Engineer: The site on this DUF5615 domain-containing protein mixes a tryptophan and some aliphatic side chains with arginines and acidic residues. How does a helical minibinder of 79 residues cover the greasy parts while accommodating charges of both signs?

The target sequence is: MKKKILLDHCLDWRLERYLPGHKVVTALDMGWDKVKNGALLSLAEGESFEVFITADQNLQYQQNLSGRTISIIVLVTQRNVLASLIPLAPKVLLTLETIQPGELVEVSA

The starting binder is: DIYDNIPSYEELEVMLRVLERIGERYGYSKAVRRAIWLVKQMMDEHKNDNPEERRATLRDNWKELVKLIEEIIEELRRQ

Predicted starting complex, target first:
Amino acid sequence: MKKKILLDHCLDWRLERYLPGHKVVTALDMGWDKVKNGALLSLAEGESFEVFITADQNLQYQQNLSGRTISIIVLVTQRNVLASLIPLAPKVLLTLETIQPGELVEVSA
Amino acid sequence: DIYDNIPSYEELEVMLRVLERIGERYGYSKAVRRAIWLVKQMMDEHKNDNPEERRATLRDNWKELVKLIEEIIEELRRQ
């Protein structure tokens, strides 16, 4: 099912090439790269984003996700570079098929 | 091959300052924002102690940065 996805600014925008079948927009391209996580999630919900993808593993401890419509995927890698993110894409695509509103899922190799 | 002449850390610092000035004066277009992001990533990659990873990552990123620089130049000529 096609999702509207926001990529956090810390992630390489070229990752979108590996998420076919979805509408992928980056926080970098939106000019939201200085917006703090709580405000960023609210902005994303206001623009009808369904999924936020980030590398920030501390998000779940800093934000109350109860009642949120946006879902979160946290990418866990040793290095935040495109070559390390690409191998995670198949698991991200599978996760996108089952993730529920307000749910946070960690994806790692 | 132009892609074999990867910029040094110091050359990237200069590129970053130029790109920031372009953004301030002419606006932070998508290409400018991506180029700034990529220059910062390449500066960080110069610190990677693994030479094979460093070379591969810098080469791939430099290829993309060259394309972005060409795009930015074209944008500026339209102004």

Analyst: Every structure and outcome here is a computational prediction, and none comes from a binding experiment. At the start, binder helix 2 lays Arg34, Trp37 and Leu38 against target Trp13, while its Lys30, Arg33 and Arg34 meet target Asp29. From binder helix 3, Glu64 and Leu68 also touch target Trp13, and Asn61 hydrogen-bonds to target Arg14. Binder Glu45 and Glu53 form salt bridges with target Arg79, in a loop.

Engineer: What happens with Glu53Met and Asp60Asn, both in helix 3?

Analyst: By the model, this design is less likely to bind, so the start remains the parent sequence, the one on which further mutations are made. Methionine only grazes target Arg79, where Glu53 forms a salt bridge. Position 60 brushes target Arg14 with either side chain. Removing negative charge near these arginines plausibly hurts, but the effects of the two mutations cannot be separated here.

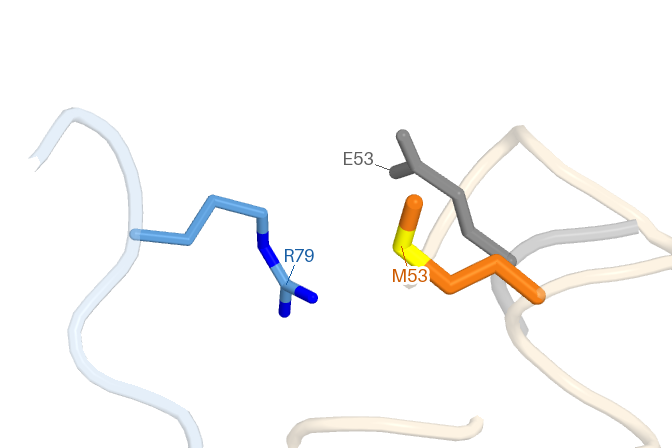
Glu53Met beside target Arg79, with the old side chain in gray, the new one in orange and the target in blue. Dashes in these pictures mark polar contacts in a single prediction; the text counts only contacts that most of the models share.

Engineer: And Glu64Ser, further along helix 3?

Analyst: The model makes this design more likely to bind, and it becomes the parent sequence. Glu64 lies against target Trp13 and Arg14 and forms a salt bridge with target Arg17. Serine trades those contacts for a hydrogen bond to Arg14. A small, neutral hydroxyl may fit beside the tryptophan more comfortably than a long, charged side chain, even at the price of a salt bridge.

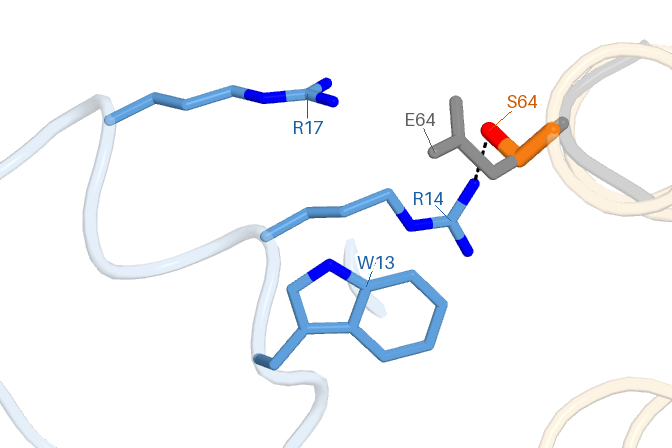
Glu64Ser with target Trp13, Arg14 and Arg17.

Engineer: What does Val18Ile do in helix 1?

Analyst: It lowers the predicted likelihood of binding and is not kept. Neither residue has a lasting contact with the target, although binder Ser64 now rests against target Arg14. The contacts do not explain the decline.

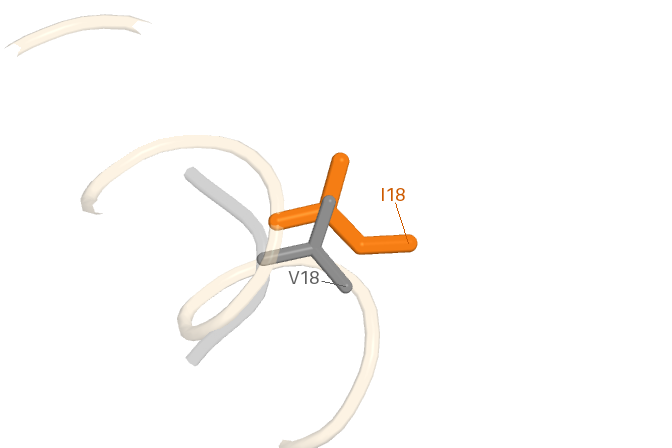
Val18Ile, with no target residue near enough to draw.

Engineer: How about Glu45Met in helix 2 with Asn61Asp in helix 3?

Analyst: Binding is less likely in the model, and the parent sequence stands. Met45 gives up the salt bridge to target Arg79 for a glancing touch on target Val81. Asp61 turns a hydrogen bond with target Arg14 into a salt bridge. Elsewhere, binder Arg33 settles against target Asp29, and binder Arg34 pairs with target Glu16. The loss at Arg79 may outweigh these gains, or aspartate may itself suit position 61 poorly.

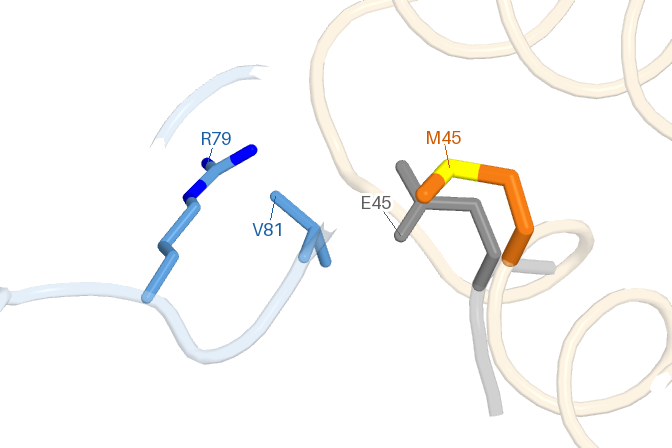
Glu45Met with target Arg79 and Val81.

Engineer: What of Arg33Tyr with Glu45Gln, both in helix 2?

Analyst: That design is far less likely to bind, by the model, and is dropped. In the parent sequence, Arg33 lies against target Leu28 and Gly31 and hydrogen-bonds to the backbone of target Asp29, while Glu45 pairs with target Arg79. The variant cannot be placed reliably on the target, so its contacts are unknown. Tyrosine lacks arginine's flexible reach and glutamine lacks glutamate's charge, and either could matter.

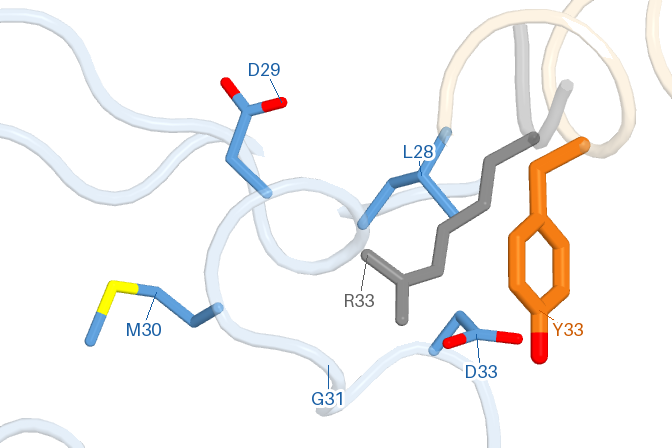
Arg33Tyr with target Leu28, Asp29, Met30, Gly31 and Asp33.

Engineer: And Tyr28Phe, in a binder loop?

Analyst: The model rates it less likely to bind, so tyrosine stays. Neither ring steadily contacts the target, and binder Arg33 actually gains a hydrogen bond to the backbone of target Leu28 and contact with target Asp29. The interface offers no clear reason why losing the hydroxyl hurts.

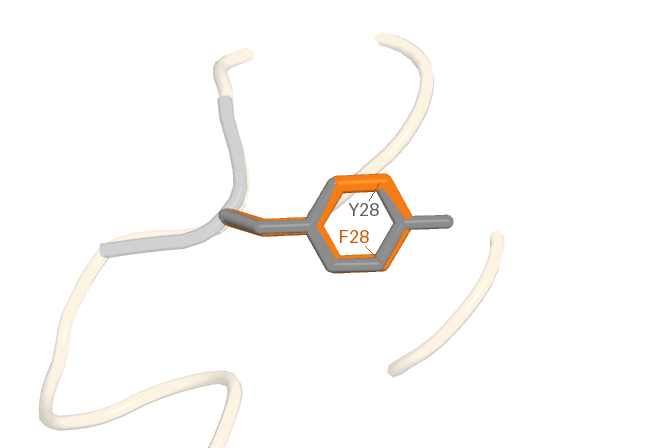
Tyr28Phe, with no target residue within drawing range.

Engineer: What does Asp60Asn do alone?

Analyst: Alone, it leaves the design less likely to bind in the model, and Asp60 is retained. Both side chains skim target Arg14, and asparagine also skims target Leu82. The residues are similar in size, so I infer that aspartate's charge helps near Arg14, since electrostatic attraction needs no tight contact.

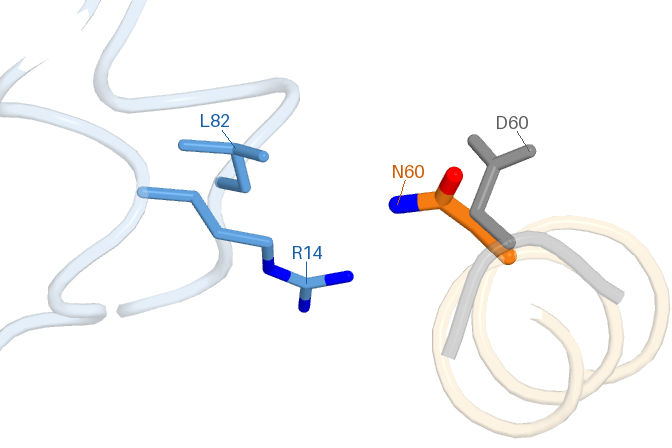
Asp60Asn with target Arg14 and Leu82.

Engineer: How does Gln41Tyr fare in helix 2?

Analyst: Predicted binding becomes less likely, and the mutation is set aside. Glutamine hardly reaches target Asn80, whereas tyrosine sits against target Val81. However, binder Arg33 loses its hydrogen bond to the backbone of target Asp29, and binder Trp37 loses contact with target Leu11. The ring may make its own contact by nudging the rest of the helix out of place.

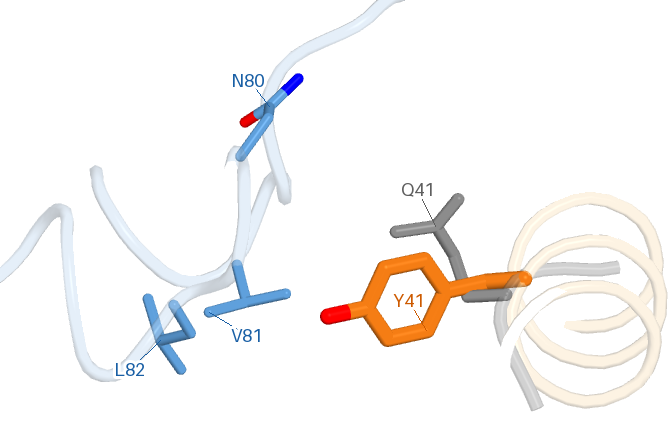
Gln41Tyr with target Asn80, Val81 and Leu82.

Engineer: What about Arg33His together with Ser64Glu?

Analyst: The model finds this design much less likely to bind, and neither mutation is kept. His33 still touches target Leu28 but loses target Gly31 and the hydrogen bond to the target Asp29 backbone. Glu64 resumes its contacts with target Trp13, Arg14 and Arg17. That reverses a favorable mutation, and the shorter histidine may add to the cost.

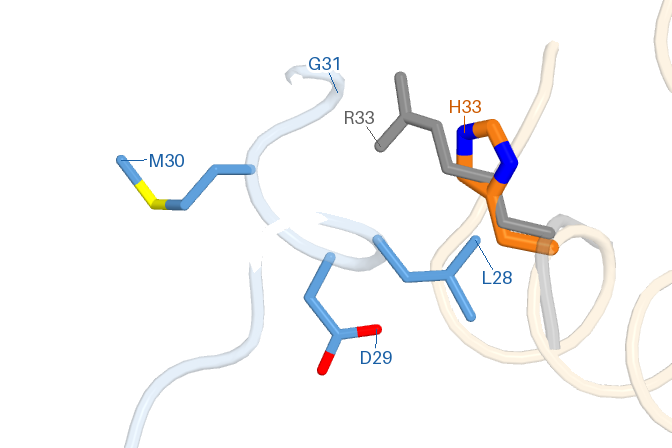
Arg33His with target Leu28, Asp29, Met30 and Gly31.

Engineer: And Arg33Val with Leu38Phe, both in helix 2?

Analyst: The computed likelihood of binding falls sharply, leaving the parent sequence unchanged. Val33 keeps only target Leu28, and its side chain cannot donate a hydrogen bond. Phe38 touches target Trp13, as leucine does, and also target Arg14, while binder Thr57 gains a hydrogen bond to target Arg79. The missing arginine, extra bulk beside Trp13, or both could be responsible.

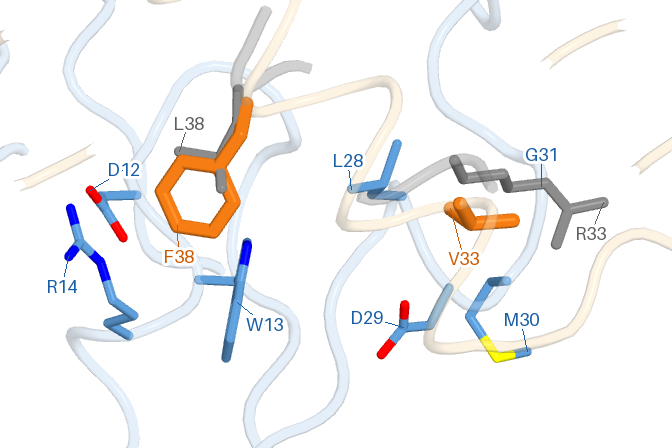
Arg33Val and Leu38Phe with target residues including Trp13, Arg14, Leu28, Asp29 and Gly31.

Engineer: What comes of Glu52Ala and Asn61Tyr in helix 3?

Analyst: Together they make binding more likely, by the model, and both join Ser64 in the parent sequence. Position 52 has no persistent target contact in either form. Tyr61 exchanges asparagine's hydrogen bond to target Arg14 for light touches on target Asp12, Arg14, Asn80 and Val81, and binder Thr57 gains a hydrogen bond to target Arg79. Tyrosine may loosely span this partly polar patch, though Ala52 could contribute indirectly.

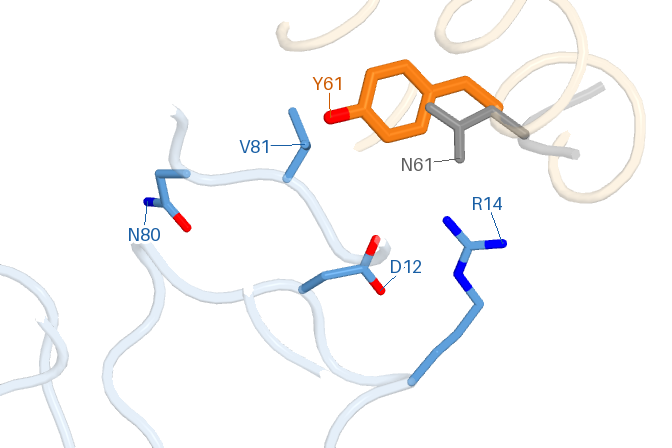
Asn61Tyr with target Asp12, Arg14, Asn80 and Val81.

Engineer: What does Arg34Ile do in helix 2?

Analyst: This design is far less likely to bind in the model, so Arg34 stays. Isoleucine preserves contact with target Trp13 but cannot make arginine's salt bridge to target Asp29, and binder Leu68 comes away from Trp13. Binder Lys30 now pairs with Asp29 and binder Arg33 hydrogen-bonds to the target Leu28 backbone, apparently without compensating. Arginine seems to suit this spot because it offers both a packing surface and a positive tip.

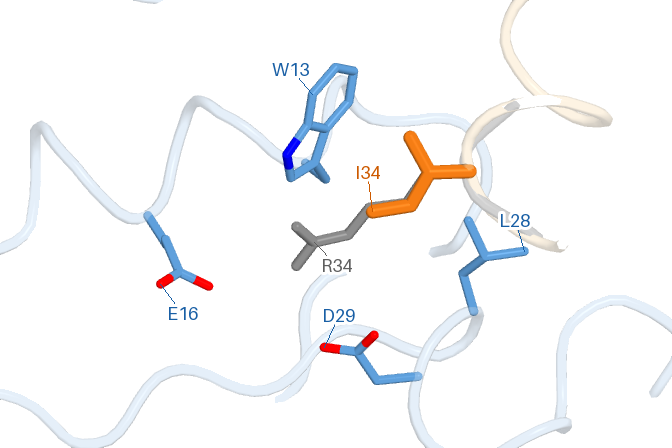
Arg34Ile with target Trp13, Glu16, Leu28 and Asp29.

Engineer: How about Asp60Glu with Tyr61Asn?

Analyst: By the model, the pair makes binding much less likely, and it is discarded. In the current parent sequence, Asp60 forms a salt bridge with target Arg14, which the longer glutamate merely brushes. Asn61 recovers its hydrogen bond to Arg14 but gives up tyrosine's wider reach, and binder Thr57 loses its bond to target Arg79. Both mutations may contribute.

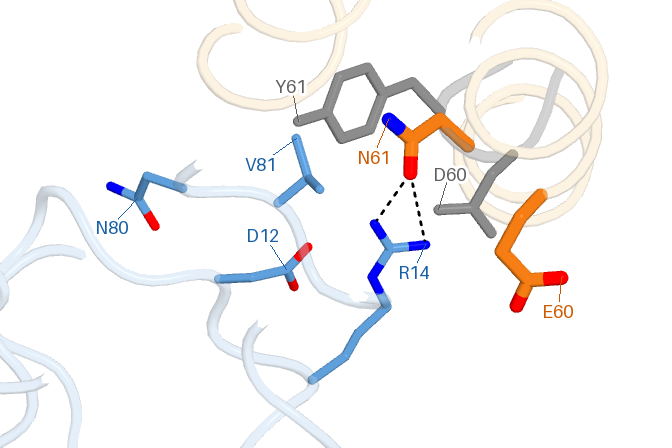
Tyr61Asn and Asp60Glu with target Asp12, Arg14, Asn80 and Val81.

Engineer: And Lys30Gln in helix 2 with Glu53Asp in helix 3?

Analyst: They give a design that the model considers less likely to bind, so neither carries forward. Gln30 rests on target Asp29 as lysine does, but without a complementary charge. Asp53 keeps the salt bridge to target Arg79 but loses glutamate's packing against it. Either subtle difference could account for the result.

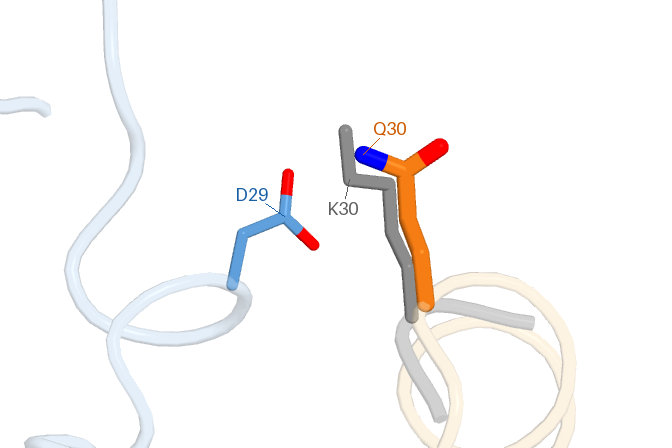
Lys30Gln with target Asp29.

Engineer: What happens with Arg34Asp and Tyr61Gly?

Analyst: Binding becomes far less likely in the prediction, and the parent sequence holds. Asp34 still touches target Trp13 but puts a negative charge beside target Asp29, while Gly61 retains only a faint contact with target Arg14. Binder Leu38 loses Trp13, and binder Thr57 loses its bond to target Arg79. Binder Lys30 and Arg33 form salt bridges with Asp29 and binder Ser64 leans on Arg14, but charge repulsion and the missing ring probably outweigh these additions.

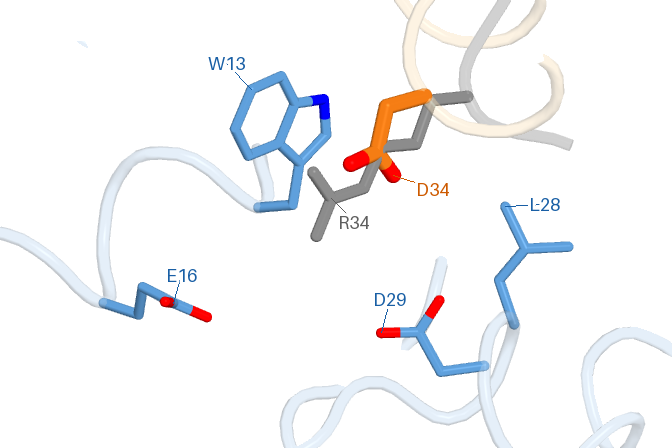
Arg34Asp with target Trp13, Glu16, Leu28 and Asp29.

Engineer: And Arg34Tyr alone?

Analyst: The model judges it much less likely to bind, and arginine is retained. No trustworthy placement emerges, so tyrosine's contacts cannot be described. A ring could in principle lie against target Trp13, but it cannot replace the salt bridge to target Asp29. Like the isoleucine and aspartate designs, this suggests that position 34 needs its positive charge.

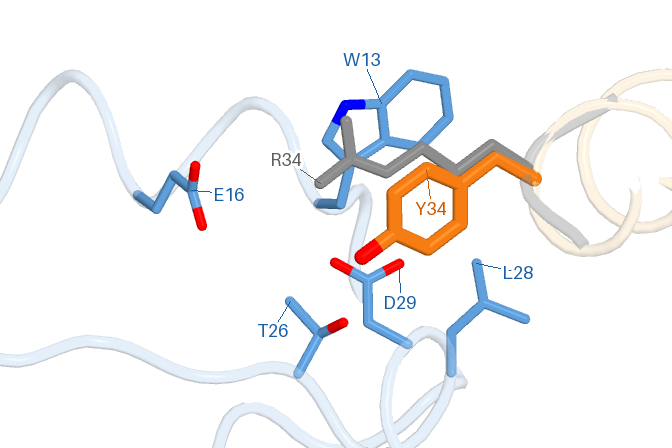
Arg34Tyr laid onto the parent sequence's pose, with target Trp13, Glu16, Thr26, Leu28 and Asp29.

Engineer: What about Ile6Pro in a loop with Leu38Gly in helix 2?

Analyst: This design is more likely to bind, by the model, and becomes the parent sequence. Position 6 makes no stable target contact before or after, and Gly38 gives up leucine's contact with target Trp13. Binder Arg34 gains a salt bridge to target Glu16, binder Trp37 loses target Leu11, and binder Ser64 now rests against target Arg14 without its hydrogen bond. Glycine usually destabilizes a helix, but removing bulk may let its neighbors settle around Trp13. Proline might instead help by stiffening its loop, so neither mutation earns sole credit.

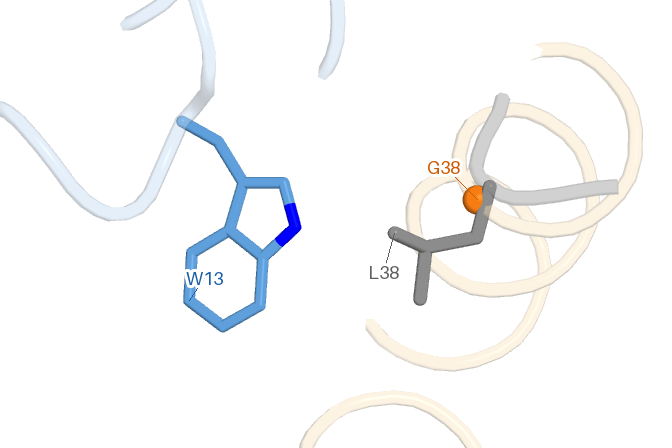
Leu38Gly with target Trp13.

Engineer: What does Tyr61Phe do?

Analyst: It makes the design less likely to bind in the model, so Tyr61 remains. Phenylalanine still brushes target Asp12 and Arg14 but no longer reaches target Asn80 and Val81. Only the hydroxyl differs, which suggests that its reach or polarity is useful beside that target loop.

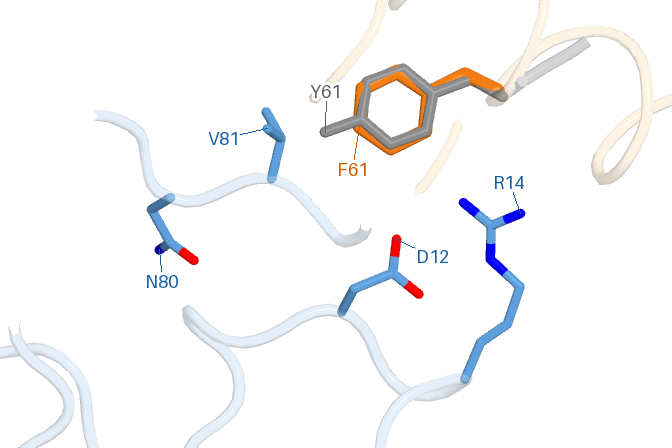
Tyr61Phe with target Asp12, Arg14, Asn80 and Val81.

Engineer: Which design is the best overall?

Analyst: It carries Ile6Pro, Leu38Gly, Glu52Ala, Asn61Tyr and Glu64Ser. By the model, it is far more likely to bind than the start, and its interface is predicted with confidence.

Its sequence is: DIYDNPPSYEELEVMLRVLERIGERYGYSKAVRRAIWGVKQMMDEHKNDNPAERRATLRDYWKSLVKLIEEIIEELRRQ

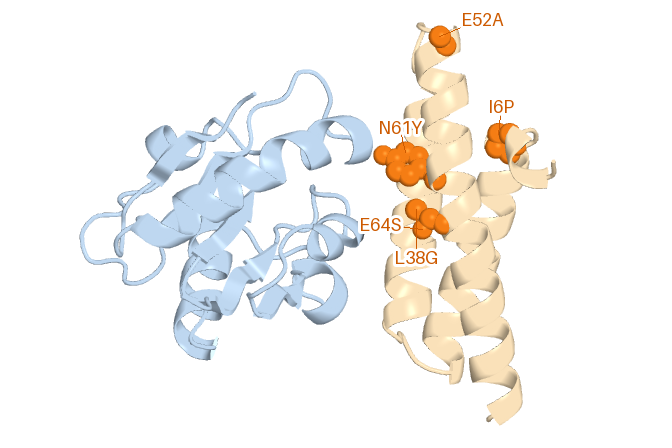
The whole final complex, with the target in pale blue, the binder in pale orange and side chains that differ from the start as orange spheres.

Engineer: So what does this target want from a binder?

Analyst: The predictions favor packing around target Trp13, flanked by matched charges. Binder Trp37 and Leu68 cover that tryptophan, and Trp37 also hydrogen-bonds to the target His9 backbone, though neither position is varied. Binder Arg34 has the clearest support, lying on Trp13 while pairing with target Glu16 and Asp29. Long, positive side chains also appear favored at binder positions 30 and 33, near Asp29, although that evidence comes from paired mutations.

Facing the target's arginines, the predictions favor acidic and small polar residues: binder Glu45, Glu53 and Thr57 toward target Arg79, and binder Asp60 and Ser64 toward target Arg14. Of these, only positions 60 and 64 are tested alone. At binder position 61, tyrosine is preferred to phenylalanine, and position 38 can do without a side chain, at least alongside Pro6.

They disfavor replacing binder Arg34, neutralizing the acids that face the target's arginines, and placing glutamate at binder position 64 or tyrosine at 41. Even conservative mutations away from the interface can lower the predicted chance of binding, and an added contact does not necessarily raise it.